Q: The target is a nuclear transport factor 2 family protein from Pseudomonadota, with this sequence: MTDLQQMQAQLQRLTDLEAIRTLRYRYAYLANVVDGQLGDAEAFASLFCVDGVLDFGMGQARGREEIASMLRAAAVDWQCAMHYMLNPVIDLQGDEAEGQVSGLFAFTTQARPQPVWFSNLYEDQYVRTDGDWQFRMVRVRTTFVDPAVVEAYTALWGNPGDPG

The starting design is an 80-residue minibinder: MKIVKITINDEDFTVEIDDDTIVIYNDDGDVIHTQPNEDDKDVKLVMMPNKYGDVSPVLIDISGDDDDEGDYKYKPLPII

Predicted starting complex, target first:
Amino acid sequence: MTDLQQMQAQLQRLTDLEAIRTLRYRYAYLANVVDGQLGDAEAFASLFCVDGVLDFGMGQARGREEIASMLRAAAVDWQCAMHYMLNPVIDLQGDEAEGQVSGLFAFTTQARPQPVWFSNLYEDQYVRTDGDWQFRMVRVRTTFVDPAVVEAYTALWGNPGDPG
Amino acid sequence: MKIVKITINDEDFTVEIDDDTIVIYNDDGDVIHTQPNEDDKDVKLVMMPNKYGDVSPVLIDISGDDDDEGDYKYKPLPII
């Protein structure tokens, strides 16, 4: 491999890593709710491959339509919801990559303005197709959750619009 | 003691809720999780393991009319 070819490969690697990190942060950004307004759920779903999977262990959404619908359903009662993606570790191999990311998530509702916090781990699979990186799979595991989550969700079970 | 039957993603679980303890069994009858029951509230937060080793929060409502075992409301929380 020539010196120019080695430099081009290293630049491509850095460019790919930056694109993957940007994709992971866009995941958080597009899942946020500010002033009761969820962003573009179709844009969120477009971060995934057409047959991509968002899996939170006890349920999953397969494909962009289900992913967008799941985000809308989850966000129905959020007044504010913030996702923070922390400490990404990405293993890039050609047109594929795996990621491990720590996450913090908090939400409020209109009736309960005190935030409720979740600590999560993300296990990501990424693929580059036609020059674009997308999630093939995101698996979310919860490590701990604020016990106040019980109070936050109890009132929602009796109300119209309960996502369950 | 209350006994709650849960089916999520085609997996069956049995959740036993006593005054002090919540115990989860898989469909083979094995204990797969135990956690304390630290209050007398009717909605319980359960950290449900699945067959892939993932853990997810599930809310179980044991309030109101107790039917025969397994008829309580439950809701897995979709964590994004």

Where do the two meet?

A: The binder's tail, Leu77 to Ile80, lies among hydrophobic target residues, including Phe56, Met70, Leu71 and Phe118. The binder's strands cover the target's Met58 loop and the helix carrying Val150, Tyr153 and Trp157, while binder Asp54 pairs with target Arg139. All structures and binding outcomes here are computed, not measured.

Q: Binder Val58 grazes target Met58, and binder Leu77 rests on target Phe118 and Tyr153. Would V58E/L77F be predicted to bind more strongly or more weakly?

A: More weakly, so the starting design stays. The mutant has no reliably modelled pose, so contacts cannot explain the result. A charge near a nonpolar side chain or a rigid ring in the tail could be responsible.

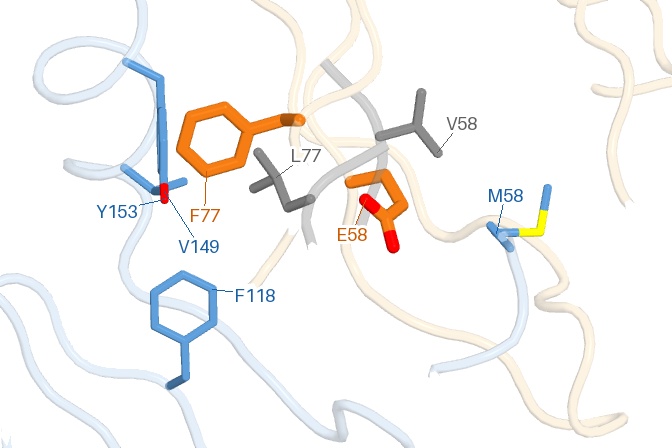
V58E/L77F laid onto the earlier pose near target Met58, Phe118 and Tyr153, with old side chains gray, new ones orange and target residues blue. Here and below, any dashes link polar atoms that lie close in one sampled model; the discussion ignores those that don't recur across predictions.

Q: Binder Ile8 touches target Met58, and binder Lys41 just reaches target Glu151. Is I8M/K41R expected to be tighter or looser than the start?

A: Neither; predicted affinity is about the same, and the changes are dropped. Binder Met8 keeps the methionine contact, and Arg41 forms a salt bridge with target Glu151. Both changes preserve the side chain's character, which probably explains the tie.

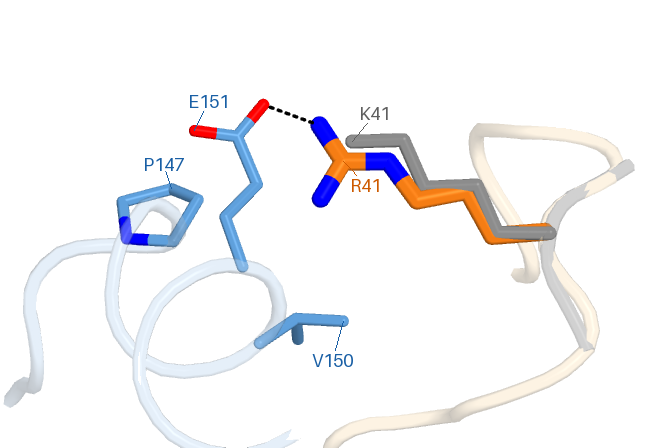
K41R beside target Pro147, Val150 and Glu151.

Q: Binder Asn9 skims the target loop from Gly57 to Gln60, and binder Leu77 lies against target Phe118 and Tyr153. Up, down or flat: predicted binding after N9Y/L77M?

A: Flat, so neither is kept. Binder Tyr9 leans on target Gly59 and Gln60, while Met77 retains both aromatic partners and adds target Val149. A flexible nonpolar chain seems able to stand in for leucine, but the extra contacts bring no evident benefit.

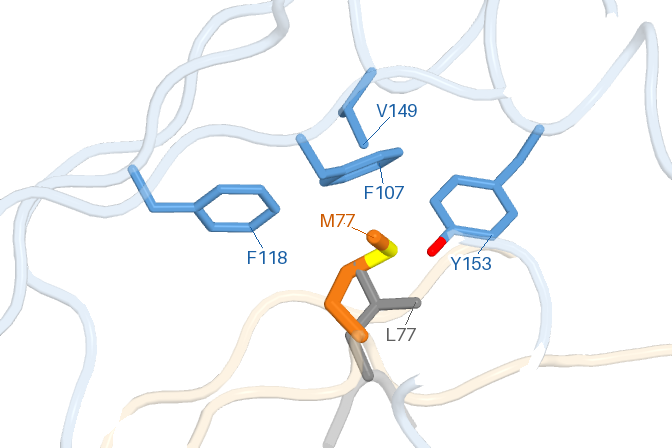
L77M among target Phe107, Phe118, Val149 and Tyr153.

Q: Binder Asp61 lies against target Trp157, and binder Ile79 against target Phe118 and Val140. Would you expect D61V/I79M to make a stronger or weaker binder?

A: Neither; it is predicted to be comparable, and the start remains the best design so far. Binder Val61 still meets the tryptophan, and Met79 trades target Val140 for Phe105 while keeping Phe118. Contacts elsewhere come and go, perhaps cancelling out.

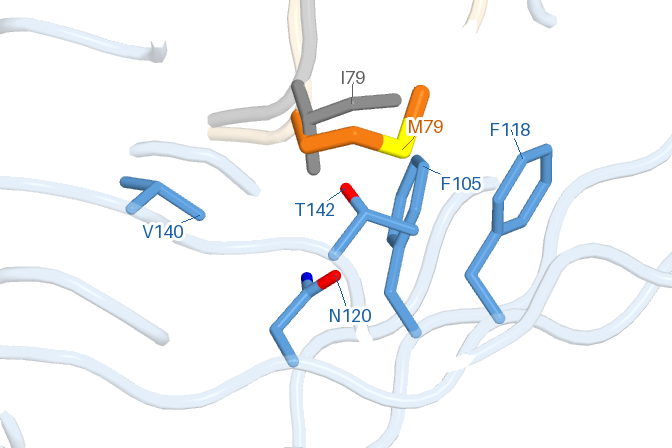
I79M with target Phe105, Phe118 and Val140.

Q: Binder Met48, on the fifth strand, touches target Met58. Is M48F modelled as tighter or looser?

A: Tighter, and it becomes the best design so far. Phe48 meets the same methionine, and binder Pro57 gains contact with target Val145. This change comes alone, so it earns the credit. A broad, rigid ring probably gives the target's sulfur-containing side chain a better surface to rest on.

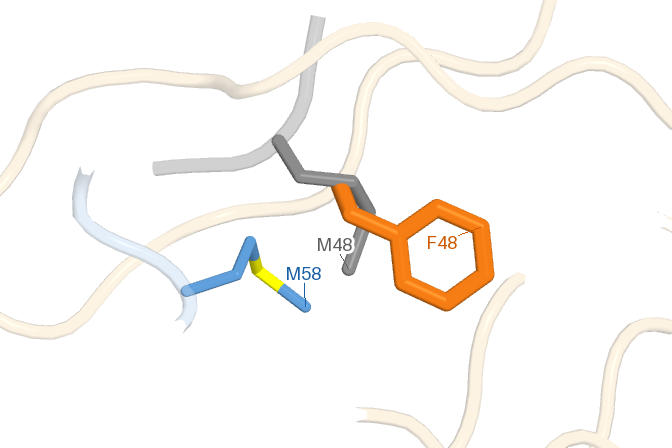
M48F next to target Met58.

Q: On that strand, binder Leu45 starts out against target Val145 and Val149. Does L45V send predicted binding up, down or nowhere?

A: Down, so leucine stays. Val45 touches target Val150 instead. Some contacts appear elsewhere, but binder Lys41 loses a salt bridge to target Glu151, and binder Val43 leaves target Thr154. The shorter side chain probably changes how the strand sits on the helix.

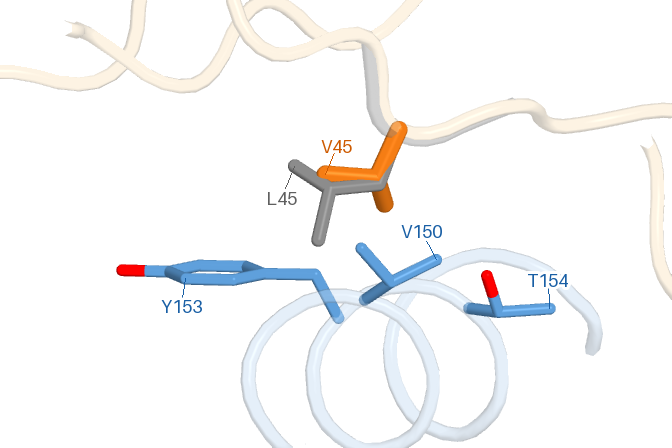
L45V near target Val150, Tyr153 and Thr154, with the old binder laid onto the new pose.

Q: Binder Ile79 now touches target Val140. Binder Ile80 nestles among target Tyr27, Phe44, Met70 and Leu71, its backbone hydrogen-bonded to Tyr122. Is the prediction for I79N/I80H stronger or weaker?

A: Weaker, and both isoleucines stay. Asn79 hydrogen-bonds to target Thr142. His80 makes backbone hydrogen bonds to target Tyr27 and Tyr122 and touches Met70, Leu71 and Trp78. The new bonds probably fail to repay the cost of taking polar groups out of water into an oily pocket.

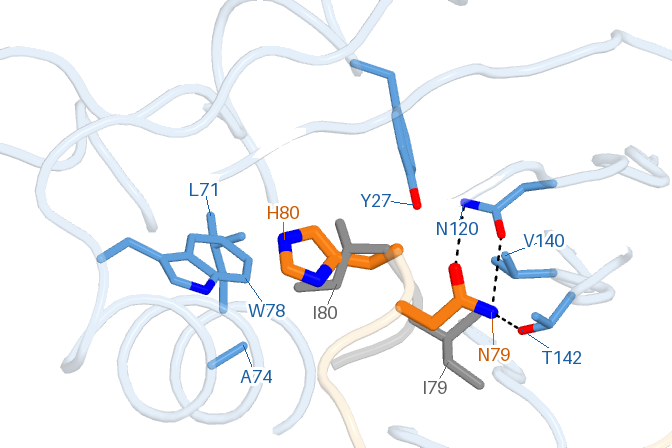
I79N/I80H amid target Tyr27, Leu71, Trp78 and Thr142.

Q: Binder Ile8 sits on target Met58, and binder Lys51 forms a salt bridge with target Asp55. Against the best design so far, is I8Y/K51S predicted to be tighter or looser?

A: Looser, so it is set aside. Tyr8 touches target Gly57 and Met58 and hydrogen-bonds to the glycine's backbone, but Ser51 finds no lasting partner. Losing the charge pair may outweigh the new bond, though the tyrosine could also be at fault.

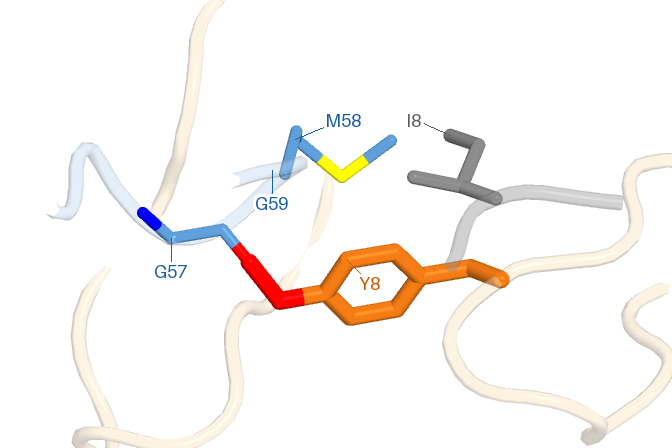
I8Y by target Gly57, Met58 and Gly59, with the old binder laid onto the new pose.

Q: Binder Asn9 only brushes the target's Met58 loop, and binder Pro78 touches target Ala74. Up, down or flat for computed binding after N9D/P78I?

A: Up, and both changes join M48F. Asp9 settles against target Gly59, while Ile78 reaches target Phe56, Met70, Ala73 and Ala74. Fuller coverage of that nonpolar patch plausibly outweighs contacts lost elsewhere, although neither change is tested alone.

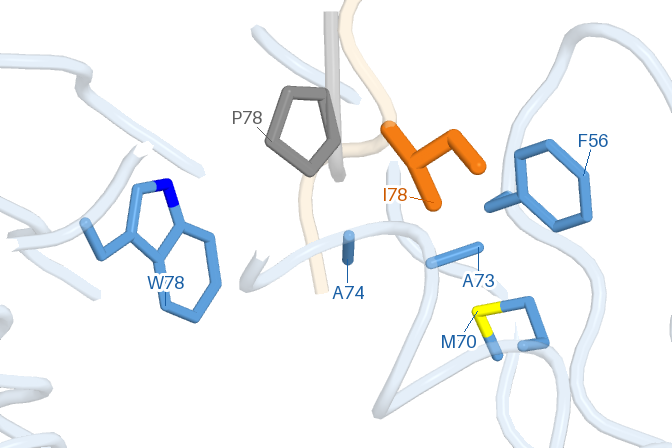
P78I against target Phe56, Met70, Ala73 and Ala74.

Q: Binder Asn50 touches target Gly57. Binder Ile80 now meets target Leu54 and Leu71, with backbone hydrogen bonds to Tyr27 and Tyr122. Would N50H/I80N give stronger or weaker predicted binding?

A: Weaker, so neither is adopted. His50 adds a hydrogen bond to the backbone of target Gly57. Asn80 keeps its backbone bonds and gains a bond to target His83, but leaves the leucines. As with histidine there, polar bonding seems a poor substitute for hydrophobic burial.

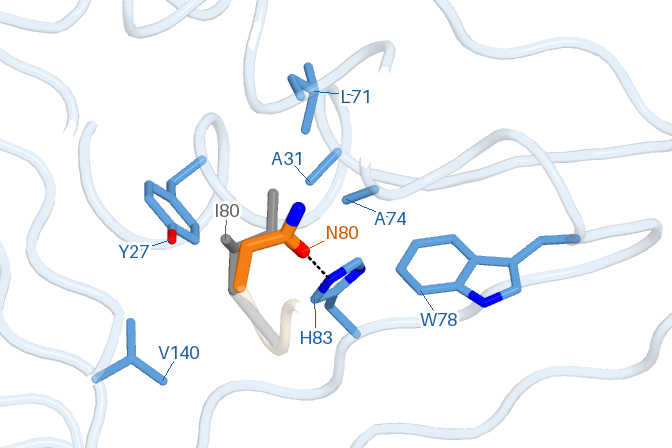
I80N with target Tyr27, Leu71, Trp78 and His83.

Q: Binder Asn50 still lies on target Gly57, while binder Val55 has no consistent target partner. Is N50D/V55F expected to bind more tightly or more loosely?

A: More tightly, and both changes carry forward. Asp50 touches target Gly57 and Met58, while Phe55 only grazes target Thr142. These small differences do not really explain the gain or show which change matters.

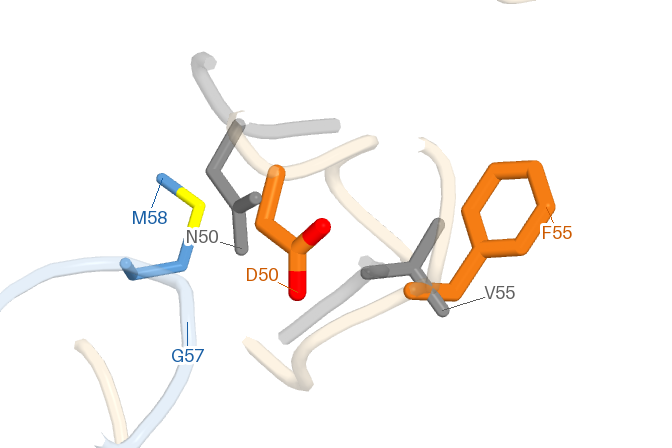
N50D/V55F with target Gly57 and Met58.

Q: Binder Val43 touches target Val150, Thr154 and Trp157. Binder Lys75 lies along target Tyr153 and Trp157 and pairs with Asp77. Is predicted binding up, down or flat after V43M/K75Y?

A: Down, and the mutant is dropped. Met43 keeps only target Val150, and Tyr75 makes no stable contact. Binder Asp61 and Lys73 also leave target Trp157. Uncovering that tryptophan and losing the salt bridge are the likely costs.

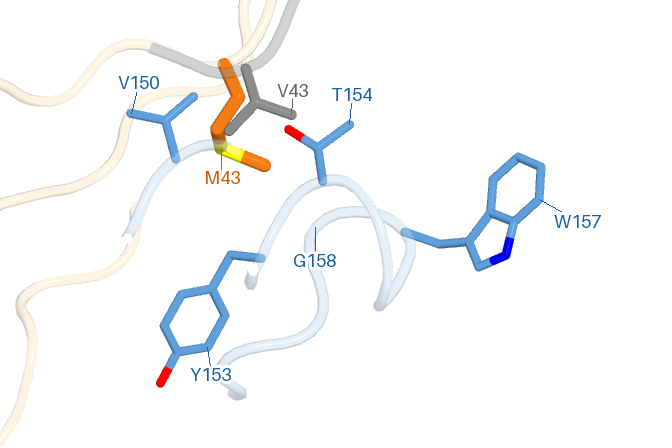
V43M facing target Val150, Tyr153, Thr154 and Trp157.

Q: Binder Lys41 pairs with target Glu151, and binder Val43 has those same helix contacts. Would K41M/V43Y be modelled as stronger or weaker?

A: Far weaker, so nothing carries over. Met41 cannot form the salt bridge and scarcely reaches target Val150 and Thr154. Tyr43 keeps target Thr154 and Trp157 but loses Val150. Along with the methionine result, this suggests binder position 43 suits a compact residue, though both mutants also remove a lysine.

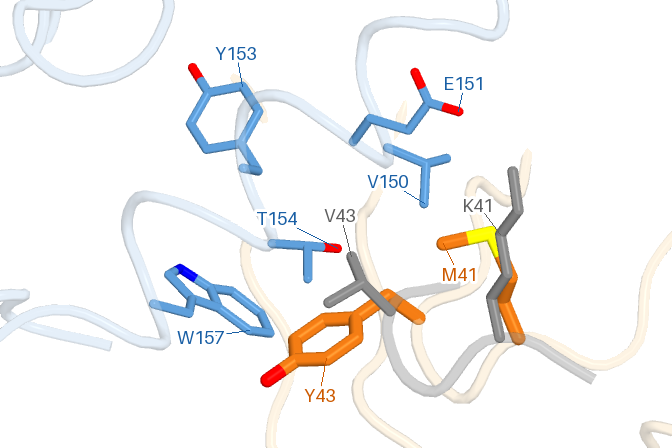
K41M/V43Y alongside target Val150, Glu151, Thr154 and Trp157.

Q: Binder Asp54 forms salt bridges with target Arg139 and Arg141, and binder Ile79 now touches target Phe105 and Phe118. Is D54R/I79F tighter or looser in the prediction?

A: Much looser, and it is not kept. Arg54 pairs with target Asp55 but brings positive charge close to target Arg139, while binder Lys51 and Tyr52 lose their hold on that aspartate. Phe79 reaches target Trp78, Phe107, Phe118 and Val145, with a backbone hydrogen bond to Asn120. Charge reversal is a plausible cause, but the ring may contribute.

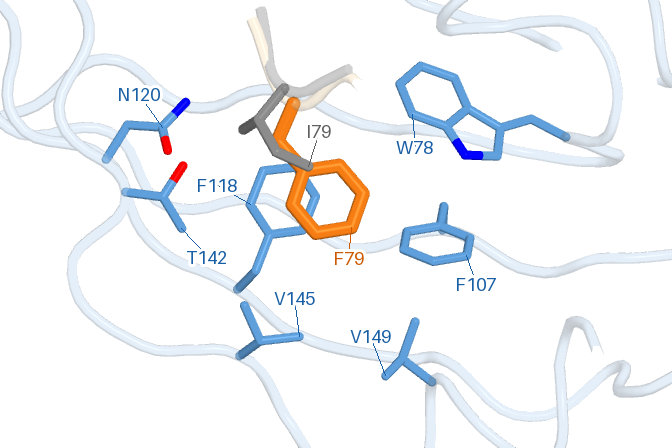
I79F among target Trp78, Phe107, Phe118, Asn120 and Val145.

Q: With binder Ile8 on target Met58 and binder Asp54 paired with those arginines, does I8W/D54Y move predicted binding up, down or not at all?

A: Sharply down, so the best design so far stands. Trp8 keeps target Met58 and hydrogen-bonds to the backbone of Gly57. Tyr54 lies against target Leu121, Arg141 and Thr143, without salt bridges. Binder Asp50 picks up target Arg141, apparently too little to offset the missing charge or the added bulk.

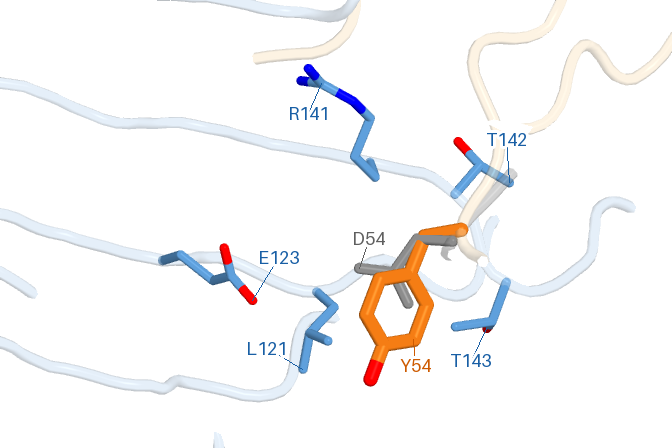
D54Y near target Leu121, Arg141 and Thr143, with the old binder laid onto the new pose.

Q: Binder Lys51 pairs with target Asp55, and binder Ile79 rests on target Phe105 and Phe118. Would you expect stronger or weaker binding from K51L/I79F?

A: Far weaker, by prediction, and both changes are discarded. Leu51 loses the salt bridge and merely brushes target Gly57. Phe79 keeps both phenylalanines and adds target Phe107 and a backbone bond to Asn120. Both mutants carrying Phe79 also break an existing charge pair, so the ring's own effect is unresolved.

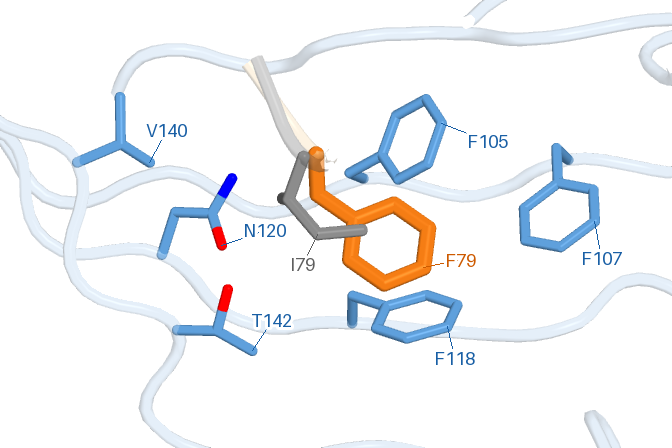
I79F beside target Phe105, Phe107, Phe118 and Asn120.

Q: Binder Leu45 touches target Val149, and binder Ile78 covers target Phe56, Met70, Ala73 and Ala74. Up, down or flat: modelled binding after L45Y/I78L?

A: Down by a lot, so neither is retained. Tyr45 spreads over target Val145, Val149 and Val150, while binder Val43 loses target Trp157. Leu78 holds only target Phe56 and Ala74. The ring may unseat its neighbours, and leucine's different branching may fit the patch less well.

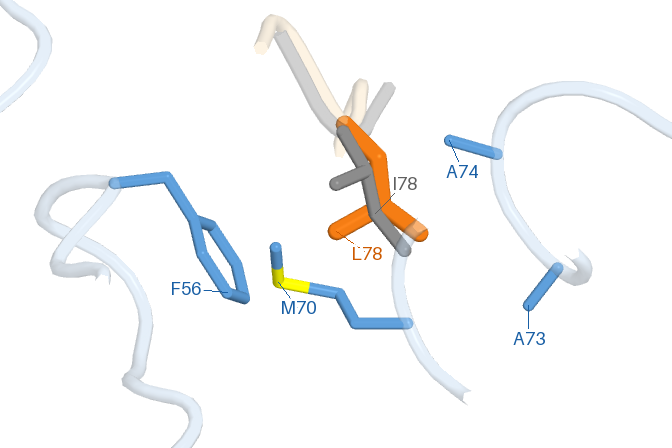
I78L with target Phe56, Met70, Ala73 and Ala74.

Q: Which design comes out best overall?

A: The one carrying N9D/M48F/N50D/V55F/P78I. It is predicted to bind far better than the start, with a confidently modelled interface. Its sequence is: MKIVKITIDDEDFTVEIDDDTIVIYNDDGDVIHTQPNEDDKDVKLVMFPDKYGDFSPVLIDISGDDDDEGDYKYKPLIII

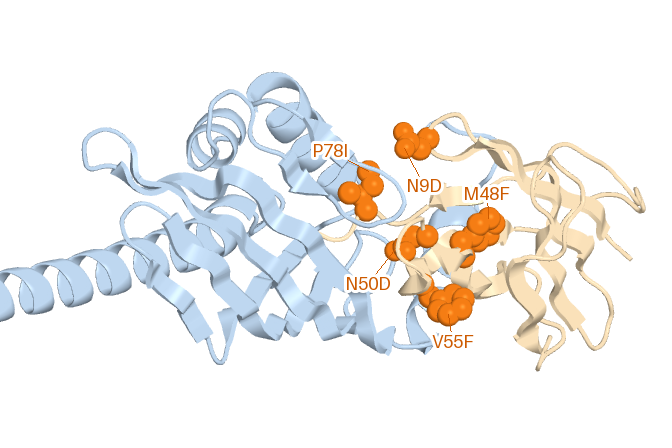
The final complex, with the target pale blue, the binder pale orange and side chains that differ from the start as orange spheres.

Q: What does this target want from a binder?

A: The predictions favor a hydrophobic tail, with leucine or methionine at binder position 77 and isoleucines at 78 to 80, though methionine seems tolerated at 79. Against target Met58 they favor binder Phe48, the only gain traced to a single change, with isoleucine or methionine at binder position 8. Binder Asp9, Asp50 and Phe55, like Ile78, are supported only as members of pairs.

Along the target helix bearing Trp157, they favor the moderately sized nonpolar side chains of binder Val43 and Leu45. They also favor keeping complementary charges: binder Asp54 with target Arg139 and Arg141, and binder Lys41, Lys51 and Lys75 with target Glu151, Asp55 and Asp77, respectively.

They disfavor removing those charges, putting polar side chains at binder positions 79 and 80, shortening Leu45, or adding large rings at 8, 43 or 45, although most of that evidence comes from paired changes. Extra contacts and hydrogen bonds do not reliably improve predicted binding when they come at the expense of hydrophobic fit or a salt bridge.